# Antibody variants against a Microvirga cold-shock protein

The target is a cold-shock protein from Microvirga: MTQKFQVGQTVLPAHSRGANPGTYVIVQVLPETSHERQYRIKSLSSASEGVVGETQIKARETEPSLR

The starting antibody Fv, with its heavy chain (HC) and light chain (LC) each numbered sequentially: VH: QVQLVQSGAEVKKPGASVKVSCKASGYTFTRYTMNWMRQAPGQGLEWMGWISTSKDKATYADKFQGRVTFTLDTSISTAYMELSRLRSDDTAVYYCARGMNYGEAVANNKWGQGTLVTVSS VL: DVVMTQSPLSLPVTLGQPASISCRSSQSVADSDGVTYLHWYLQKPGQSPQLLIYLAFVREWGVPDRFSGSGSGTDFTLKISRVEAEDVGVYYCMQNFYYPLTFGQGTKLEIK

Modelled complex:
């Protein structure tokens, strides 16, 4: 109930300082640290994985109703 | 321990209706969509449509428009699919599966056990 | 409708050998960010489908690493590096980029 993102959700870096930050997917919800909940994410371009805090990412805004 | 538990098998005559229930547990019901699929004996999977559990709004595949209705009872975390004017070629196993609204990767990642509906004269 | 075409439809494999299943879509299922809405399911005998791979190459939790997905555009592949007895069943690809959501016809994998 307190987690903002869920496994399988696609996300973007919240604070990008580049041209194209790339798209990631949440592959695991990790235990909360002293500051915030953490997630294991996977790059959809490079397949590399990393751990980020909840404030380092944001949801992708898409409407799937018609494509 | 996400679970979707469906109602039991049904035998119907042509022209009747059937209503299948799908009770969800182990997750926040209104954060995920509910999709309905069917599988005729020995055949592949067919998507029938989905319902937004937060907006209580259904989208039906064109093939089923006018014959199928998706409903919810969020107080018991249950979704329903009703198919009317049944024909023998509606004989299939019917599945519920939870998904995401925006084509998310986790779409249909948990399925119910299936409900066999047999339509015979 | 996006037509998903699988090959082969029947795949007899010797235990311990690799297997490869192809899925082709009638049009691209990637969004403008390059996210590919192509997923793989296994339906074991007598069971409901289970998700194996999503977004073309991401393994679902608990899926062994001998399963991998690849491809882009309209051509996608599921590979099993060494087939085990528990891998028997029907494999389906599915796209959820366009309505209606559509499945491939299935590939029945069996041990010979």
């Amino acid at each position: 109930m307190t987690q903002k993102f869920q496994v399988g959700q696609t996300v973007l870096p919240a604070h990008s300082r580049g041209a194209n930050p790339g798209t990631y997917v949440i592959v695991q919800v990790l235990p909360e640290t002293s500051h915030e909940r953490q997630y294991r994410i996977k790059s959809l371009s490079s397949a590399s994985e990393g751990v980020v805090g909840e404030t380092q990412i944001k949801a992708r805004e898409t409407e799937p109703s018609l494509r | 321990q996400v679970q979707l538990v469906q109602s039991g098998a049904e035998v119907k005559k042509p022209g009747a209706s059937v209503k299948v229930s799908c009770k969800a547990s182990g997750y926040t019901f209104t954060r995920y969509t509910m999709n309905w699929m069917r599988q005729a004996p020995g055949q592949g999977l067919e998507w029938m449509g989905w319902i937004s559990t937060s907006k209580d709004k259904a989208t039906y595949a064109d093939k089923f428009q006018g014959r199928v209705t998706f409903t919810l009872d969020t107080s018991i975390s249950t979704a329903y699919m009703e198919l009317s004017r049944l024909r023998s070629d509606d004989t299939a196993v019917y599945y519920c599966a939870r998904g995401m609204n925006y084509g998310e990767a986790v779409a249909n990642n948990k399925w119910g056990q299936g409900t066999l509906v047999t339509v015979s004269s | 409708d996006v037509v998903m075409t699988q090959s082969p439809l029947s795949l007899p494999v010797t235990l311990g050998q690799p297997a490869s299943i192809s899925c082709r879509s009638s049009q691209s299922v990637a969004d403008s960010d390059g996210v590919t809405y192509l997923h793989w399911y296994l339906q074991k005998p007598g069971q409901s489908p289970q998700l194996l791979i999503y977004l073309a190459f991401v393994r679902e939790w608990g899926v062994p690493d001998r399963f991998s997905g690849s491809g882009s555009g309209t051509d996608f592949t599921l590979k099993i590096s060494r087939v085990e007895a528990e891998d028997v069943g029907v494999y389906y690809c599915m796209q959820n980029f366009y309505y209606p959501l559509t499945f491939g016809q299935g590939t029945k994998l069996e041990i010979k």

Every structure and binding outcome here comes from prediction, and none has been measured.

## The light-chain loops

Round 1. Swapping LC Tyr99 to Arg leaves the antibody a stronger predicted binder. At this CDR-L3 position, tyrosine and arginine both rest against target Leu66, while elsewhere HC Met100 loses its contact with target Gln6. These contacts do not explain the gain. The swap is carried forward.

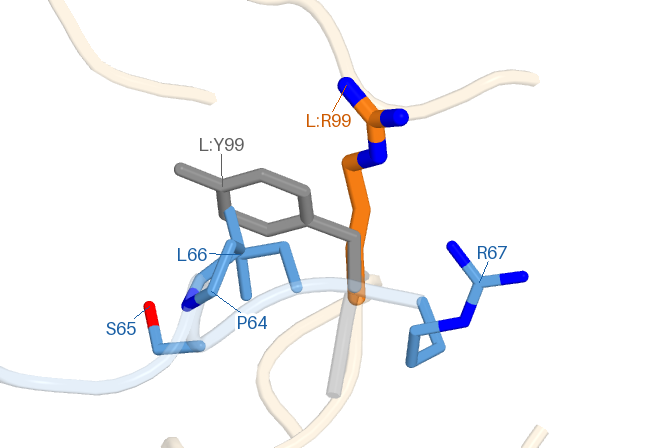
LC Tyr99 to Arg, with the old side chain in gray, the new one in orange, and target Pro64, Ser65, Leu66 and Arg67 in blue. The close-ups each come from a single predicted structure, whose polar contacts are dashed; the description keeps to bonds found in a majority of the models.

Round 2. The swap is LC Phe97 to Ser, and predicted affinity falls far below that of the best design so far. The CDR-L3 phenylalanine only grazes target Ser65 and Arg67, yet with serine the complex cannot be modelled reliably. The ring may support the shape of the loop in a way that a small polar side chain cannot. LC Phe97 stays.

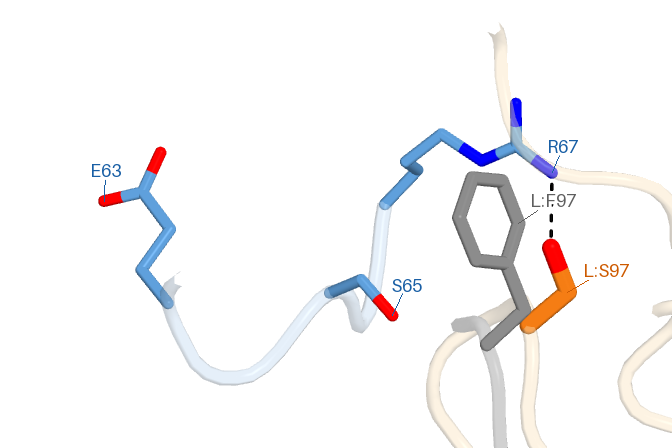
LC Phe97 to Ser, beside target Glu63, Ser65 and Arg67.

Round 3. With LC Leu55 to Asn applied, binding is expected to be greatly reduced. The leucine, in CDR-L2, lies against target Val25 and Leu44, whereas the variant has no dependable placement on the target. Asparagine is similar in size but polar, which suggests that this patch needs a hydrophobic partner. The swap is dropped.

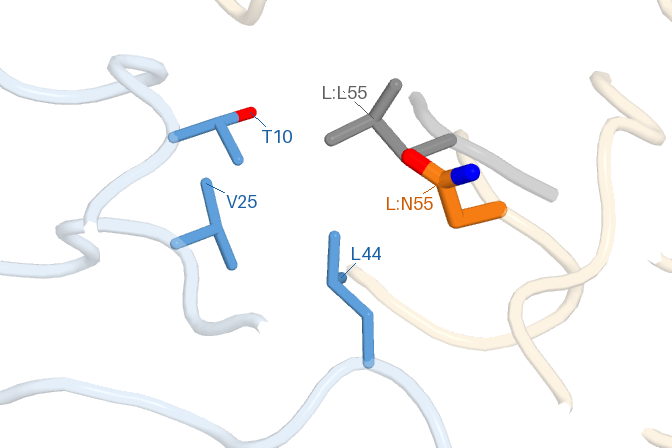
LC Leu55 to Asn, with target Thr10, Val25 and Leu44.

Round 4. In this binder, LC Ser32 to Asn does not appreciably alter predicted binding. Neither residue keeps a lasting contact with the target from this CDR-L1 position, so trading one small polar group for another probably matters little. The serine is retained.

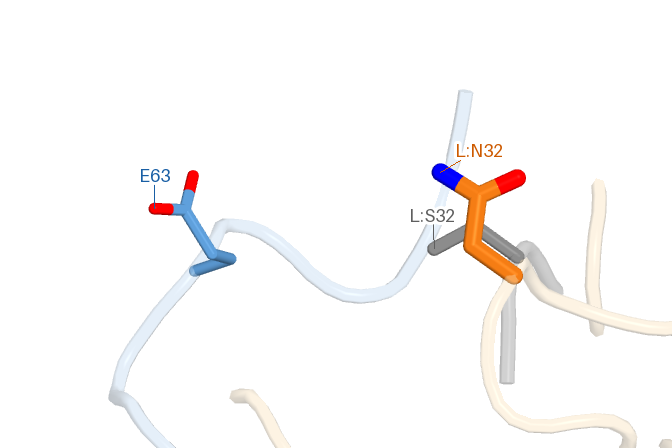
LC Ser32 to Asn, shown with target Glu63.

Round 5. LC Tyr98 to Arg leaves the antibody about as good a binder in the prediction. The CDR-L3 tyrosine leans on target Arg67, and the arginine that replaces it finds no stable partner. That packing therefore seems dispensable in this design. The swap is not taken up.

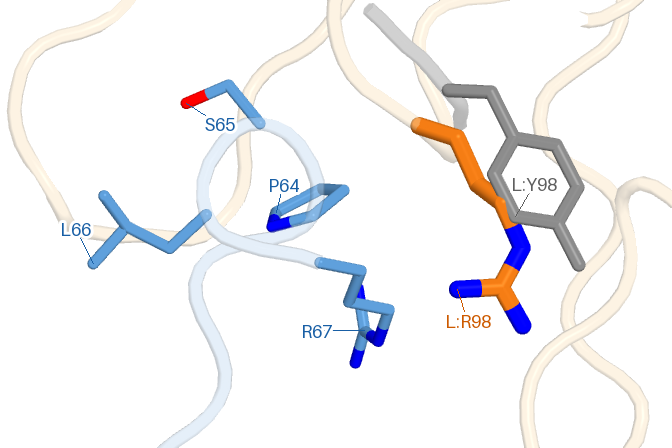
LC Tyr98 to Arg, alongside target Pro64 through Arg67.

Round 6. The binder is modified by LC Asn96 to Met, and its computed affinity falls. The asparagine, also in CDR-L3, has no persistent target contact. Methionine brushes target Ser65, and HC Trp47 and LC Leu101 both come to rest on target Leu66. The added contacts do not account for the loss, though the longer side chain may disturb the loop. LC Asn96 stays.

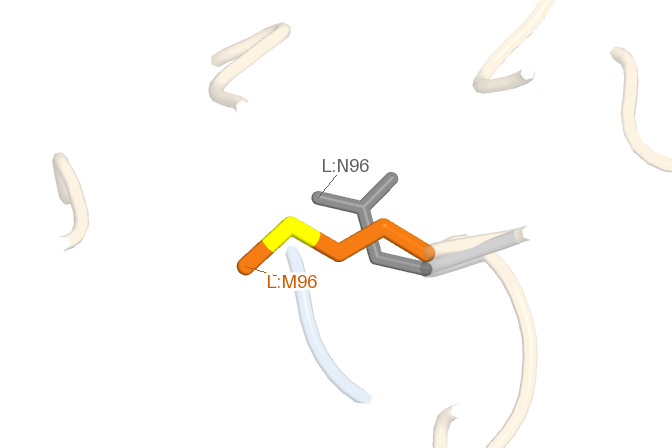
LC Asn96 to Met, with no target residue near enough to be drawn.

## The heavy-chain loops and light-chain positions across the site

Round 7. With HC Arg31 to Ser, HC Gly99 to Ser and HC Asn109 to Asp applied together, predicted binding is reduced. HC Arg31, in CDR-H1, hydrogen-bonds to the backbone of target Gln3 and lies along target Gln6, while the short serine only skims Gln6. The two CDR-H3 positions hold no steady contact before or after, but could affect the loop's conformation. The cost cannot be assigned to any one swap, and none is kept.

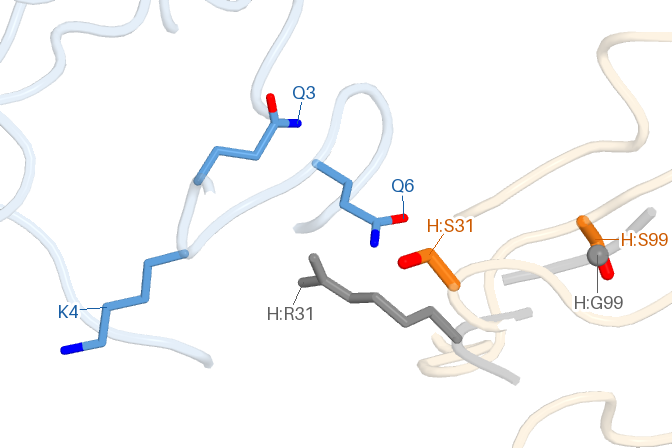
HC Arg31 to Ser and HC Gly99 to Ser, with target Gln3, Lys4 and Gln6.

Round 8. Combining HC Tyr32 to Phe, HC Tyr102 to Val and LC Val35 to Leu sharply reduces modelled binding. Beforehand, HC Tyr32 hydrogen-bonds to target Gln6, HC Tyr102 just reaches the same residue, and LC Val35 fits against target Thr23 and Leu44. The variant yields no trustworthy complex. Lost hydroxyls or crowding by the larger leucine could be responsible, but this round cannot separate them. All three are dropped.

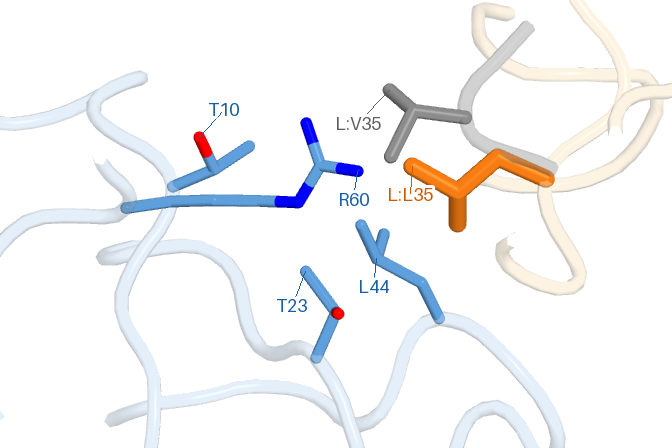
LC Val35 to Leu, among target Thr10, Thr23, Leu44 and Arg60.

Round 9. HC Gly103 to Ala, LC Tyr54 to Asp and LC Phe97 to His leave the antibody a far weaker predicted binder. In the best design so far, the framework residue LC Tyr54 covers target Gly8, while HC Gly103 lightly touches target Thr62 and LC Phe97 grazes target Ser65 and Arg67. The variant's position is too uncertain to read contacts from. A stiffer CDR-H3, a charge in place of a ring or a more polar CDR-L3 might each contribute. None is carried forward.

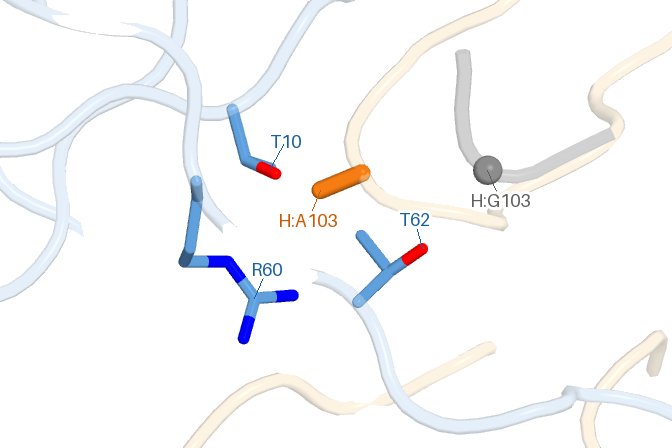
HC Gly103 to Ala, laid onto the earlier design's pose, with target Thr10, Arg60 and Thr62.

Round 10. The swap is HC Ala105 to Arg, and predicted affinity rises greatly. Alanine makes no lasting contact from this CDR-H3 position, whereas arginine hydrogen-bonds to the backbone of target Glu63. Its length and its hydrogen-bond donors plausibly suit the exposed carbonyls of this target loop.

The interface also adjusts elsewhere. HC Asn101 now packs against target Gln6 and bonds to the backbone of target Val7, LC Phe97 settles on target Leu66, and LC Tyr54 loses its packing on target Gly8. This variant becomes the best design so far.

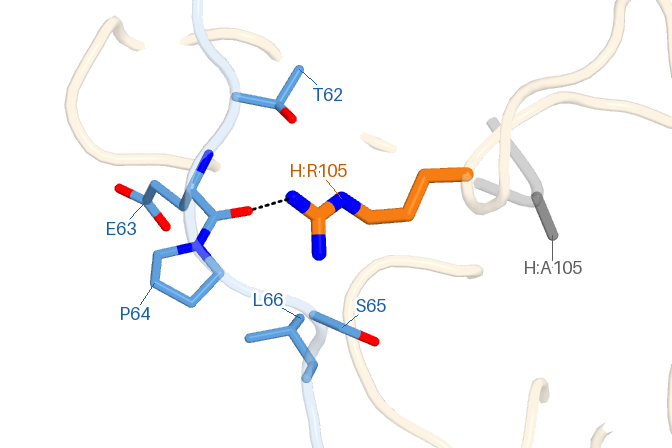
HC Ala105 to Arg, beside target Thr62 through Leu66.

Round 11. With HC Met100 to Asp, LC Val35 to Tyr and LC Tyr54 to Ala applied, binding is expected to be much reduced. HC Met100 had been resting on target Val7 and Gly8, and LC Val35 on target Thr23, Leu44 and Arg60. LC Tyr54 had been skirting target Val7, Gly8 and Val25 through Val27. No reliable binding mode emerges afterwards. Burying a charge, overfilling the valine's space and removing a ring are all possible causes. The set is discarded.

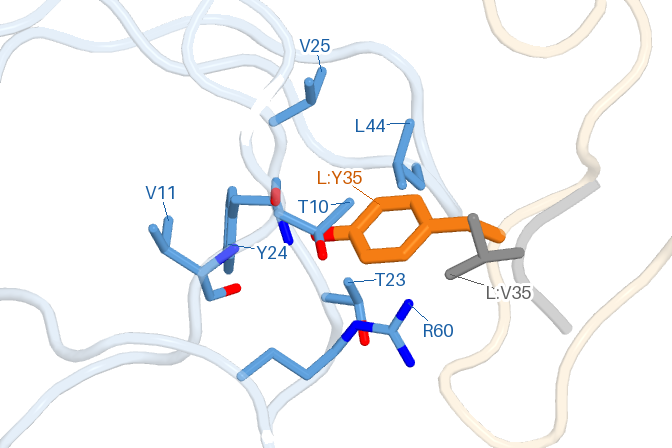
LC Val35 to Tyr, laid onto the earlier design's pose, with target residues including Thr23, Val25, Leu44 and Arg60.

Round 12. Together, HC Tyr102 to Arg, LC Ala56 to Leu and LC Arg99 to Tyr boost predicted binding. HC Arg102 keeps the tyrosine's backbone hydrogen bond to target Gln6 and replaces its packing there with a side-chain hydrogen bond. LC position 56 has no steady target contact either way. LC Arg99 only brushed target Ser65 through Arg67, whereas the restored tyrosine lies on Ser65 and pairs backbone to backbone with Leu66.

Arginine fared better at LC position 99 in round 1, so either the preference depends on its surroundings or the other swaps outweigh it. All three are carried forward, with the credit undivided.

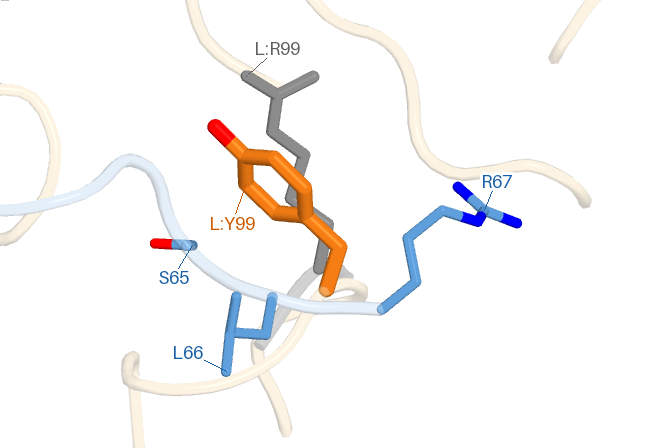
LC Arg99 to Tyr, with target Ser65, Leu66 and Arg67.

## CDR-H1 and the target's N-terminal segment

Round 13. HC Tyr32 to Leu leaves the antibody a weaker binder in the prediction. Both side chains make only glancing contact with target Gln6. Next door, HC Arg31 loses its bond to the backbone of target Gln3 and its packing on Gln6. LC Leu55 slips off target Leu44, and HC Asn101 gains a bond to the backbone of target Gly8. The ring may help position the surrounding loops, though these shifts do not establish the cause. HC Tyr32 stays.

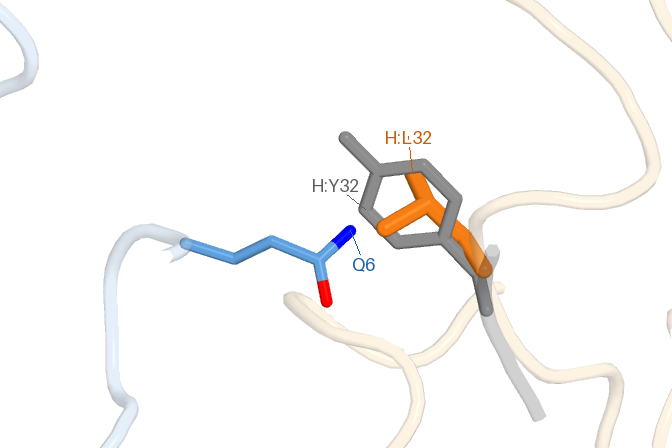
HC Tyr32 to Leu, next to target Gln6.

Round 14. The binder is modified by HC Arg31 to Gln, and its computed affinity holds roughly steady. Glutamine keeps the backbone hydrogen bond to target Gln6 but gives up the packing on target Thr2 and Gln6 and the bond to target Gln3. LC Leu55 again leaves target Leu44. These contacts appear to be worth little, so their loss alone is unlikely to explain round 13. The arginine is retained.

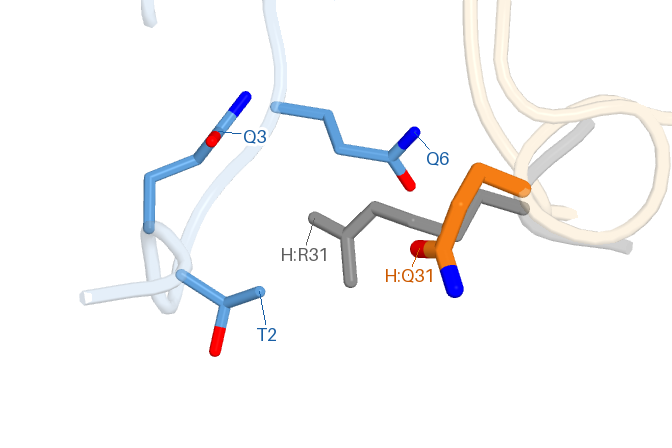
HC Arg31 to Gln, with target Thr2, Gln3 and Gln6.

## The target's Val25 patch and C-terminal segment

Round 15. With LC Leu55 to Lys applied, predicted binding is severely reduced. Leucine sits on target Val25 and Leu44, and the lysine variant cannot be placed with confidence. Burying a charge against these hydrophobic side chains is probably costly, in line with the result for polar asparagine in round 3. LC Leu55 stays.

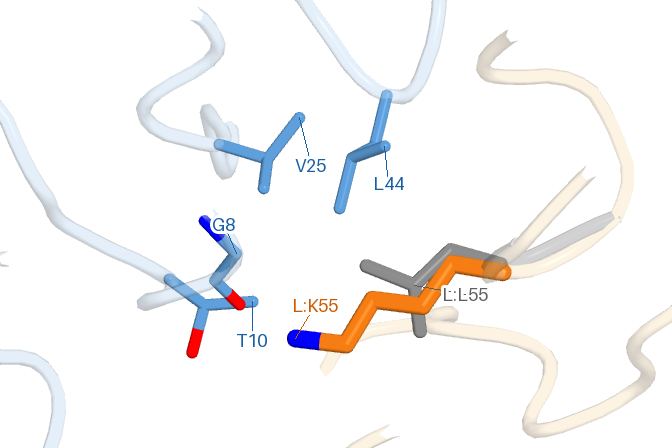
LC Leu55 to Lys, laid onto the earlier design's pose, with target Gly8, Thr10, Val25 and Leu44.

Round 16. In this binder, LC Phe97 to Tyr makes little difference to modelled binding. Tyrosine preserves both the packing and the backbone pairing with target Leu66, and adds a hydrogen bond to target Glu63. The new bond may only repay the cost of displacing water. Set beside the serine of round 2, this suggests that the ring is what matters. The phenylalanine is retained.

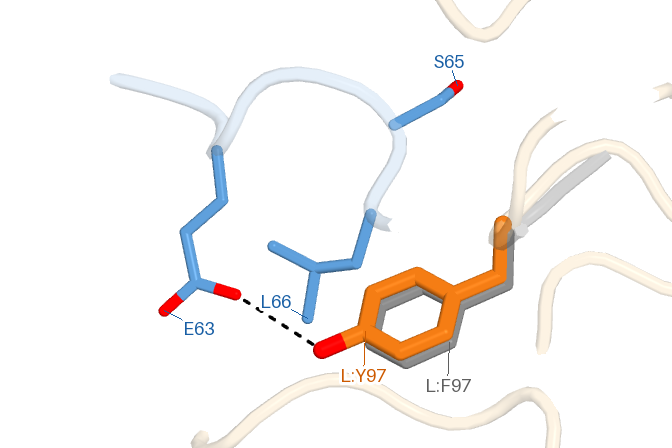
LC Phe97 to Tyr, with target Glu63, Ser65 and Leu66.

Round 17. HC Tyr32 to Leu, HC Glu104 to Tyr and LC Asp33 to Tyr leave the antibody a far weaker predicted binder. HC Glu104 had packed against target Ser65 and bonded to its backbone, while tyrosine rests on target Glu63 instead. At LC position 33, a salt bridge to target Arg60 gives way to packing on target Leu12 and Arg60. HC position 32 still just grazes target Gln6.

Elsewhere, target Gln6 loses the packing of HC Arg31 and the side-chain bond of HC Arg102, and HC Arg105 releases the backbone of target Glu63. HC Tyr32 to Leu cost less alone, so one or both new tyrosines probably add to the loss. None is kept.

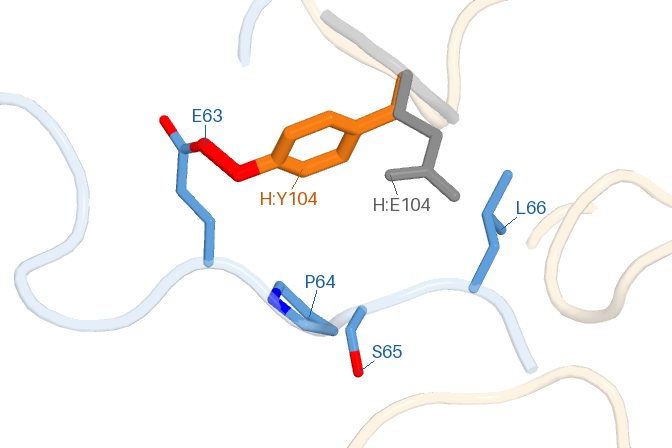
HC Glu104 to Tyr, beside target Glu63 through Leu66.

## The whole interface

The best design overall comes from round 12 and is predicted to bind far better than the start, with a confidently modelled interface. Its net swaps are HC Tyr102 to Arg, HC Ala105 to Arg and LC Ala56 to Leu.

Its sequence: VH: QVQLVQSGAEVKKPGASVKVSCKASGYTFTRYTMNWMRQAPGQGLEWMGWISTSKDKATYADKFQGRVTFTLDTSISTAYMELSRLRSDDTAVYYCARGMNRGERVANNKWGQGTLVTVSS VL: DVVMTQSPLSLPVTLGQPASISCRSSQSVADSDGVTYLHWYLQKPGQSPQLLIYLLFVREWGVPDRFSGSGSGTDFTLKISRVEAEDVGVYYCMQNFYYPLTFGQGTKLEIK

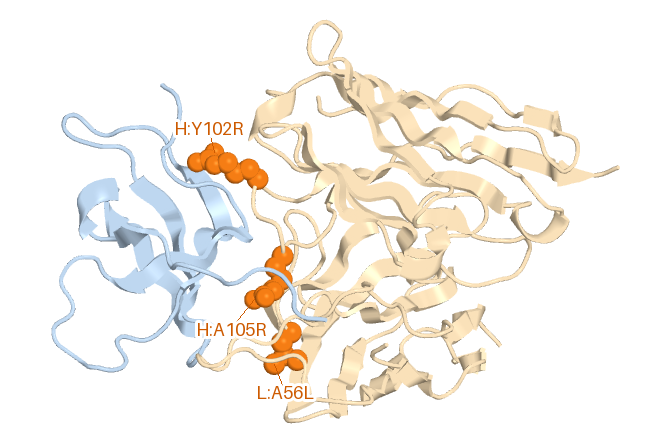
The final complex, with the target in pale blue, the binder in pale orange and the side chains that differ from the start as orange spheres.

Along the target's C-terminal loop, the predictions favor hydrogen bonds to the backbone. The clearest case is the long donor side chain of HC Arg105, which reaches target Glu63 and Pro64. HC Glu104 bonds to target Ser65, and LC Phe97 and Tyr99 pair with target Leu66. LC position 97 does about equally well with phenylalanine or tyrosine.

On the patch around target Val25 and Leu44, they favor hydrophobic side chains, most clearly LC Leu55, which is flanked by LC Val35, Phe57 and Val58. Acidic residues meet the target's arginines, with LC Asp31 and Asp33 at Arg60 and HC Asp62 at Arg67, although none was swapped alone. Target Gln6 through Gly8 is held by HC Met100, Asn101 and Arg102, and nearby HC position 32 prefers tyrosine to leucine.

The predictions tolerate glutamine at HC position 31, asparagine at LC position 32 and arginine at LC position 98. They argue against polar or charged residues at LC position 55, serine at LC position 97 and methionine at LC position 96. Enlarging LC Val35 or removing the ring of LC Tyr54 also looks unfavorable, though that evidence comes only from combined swaps.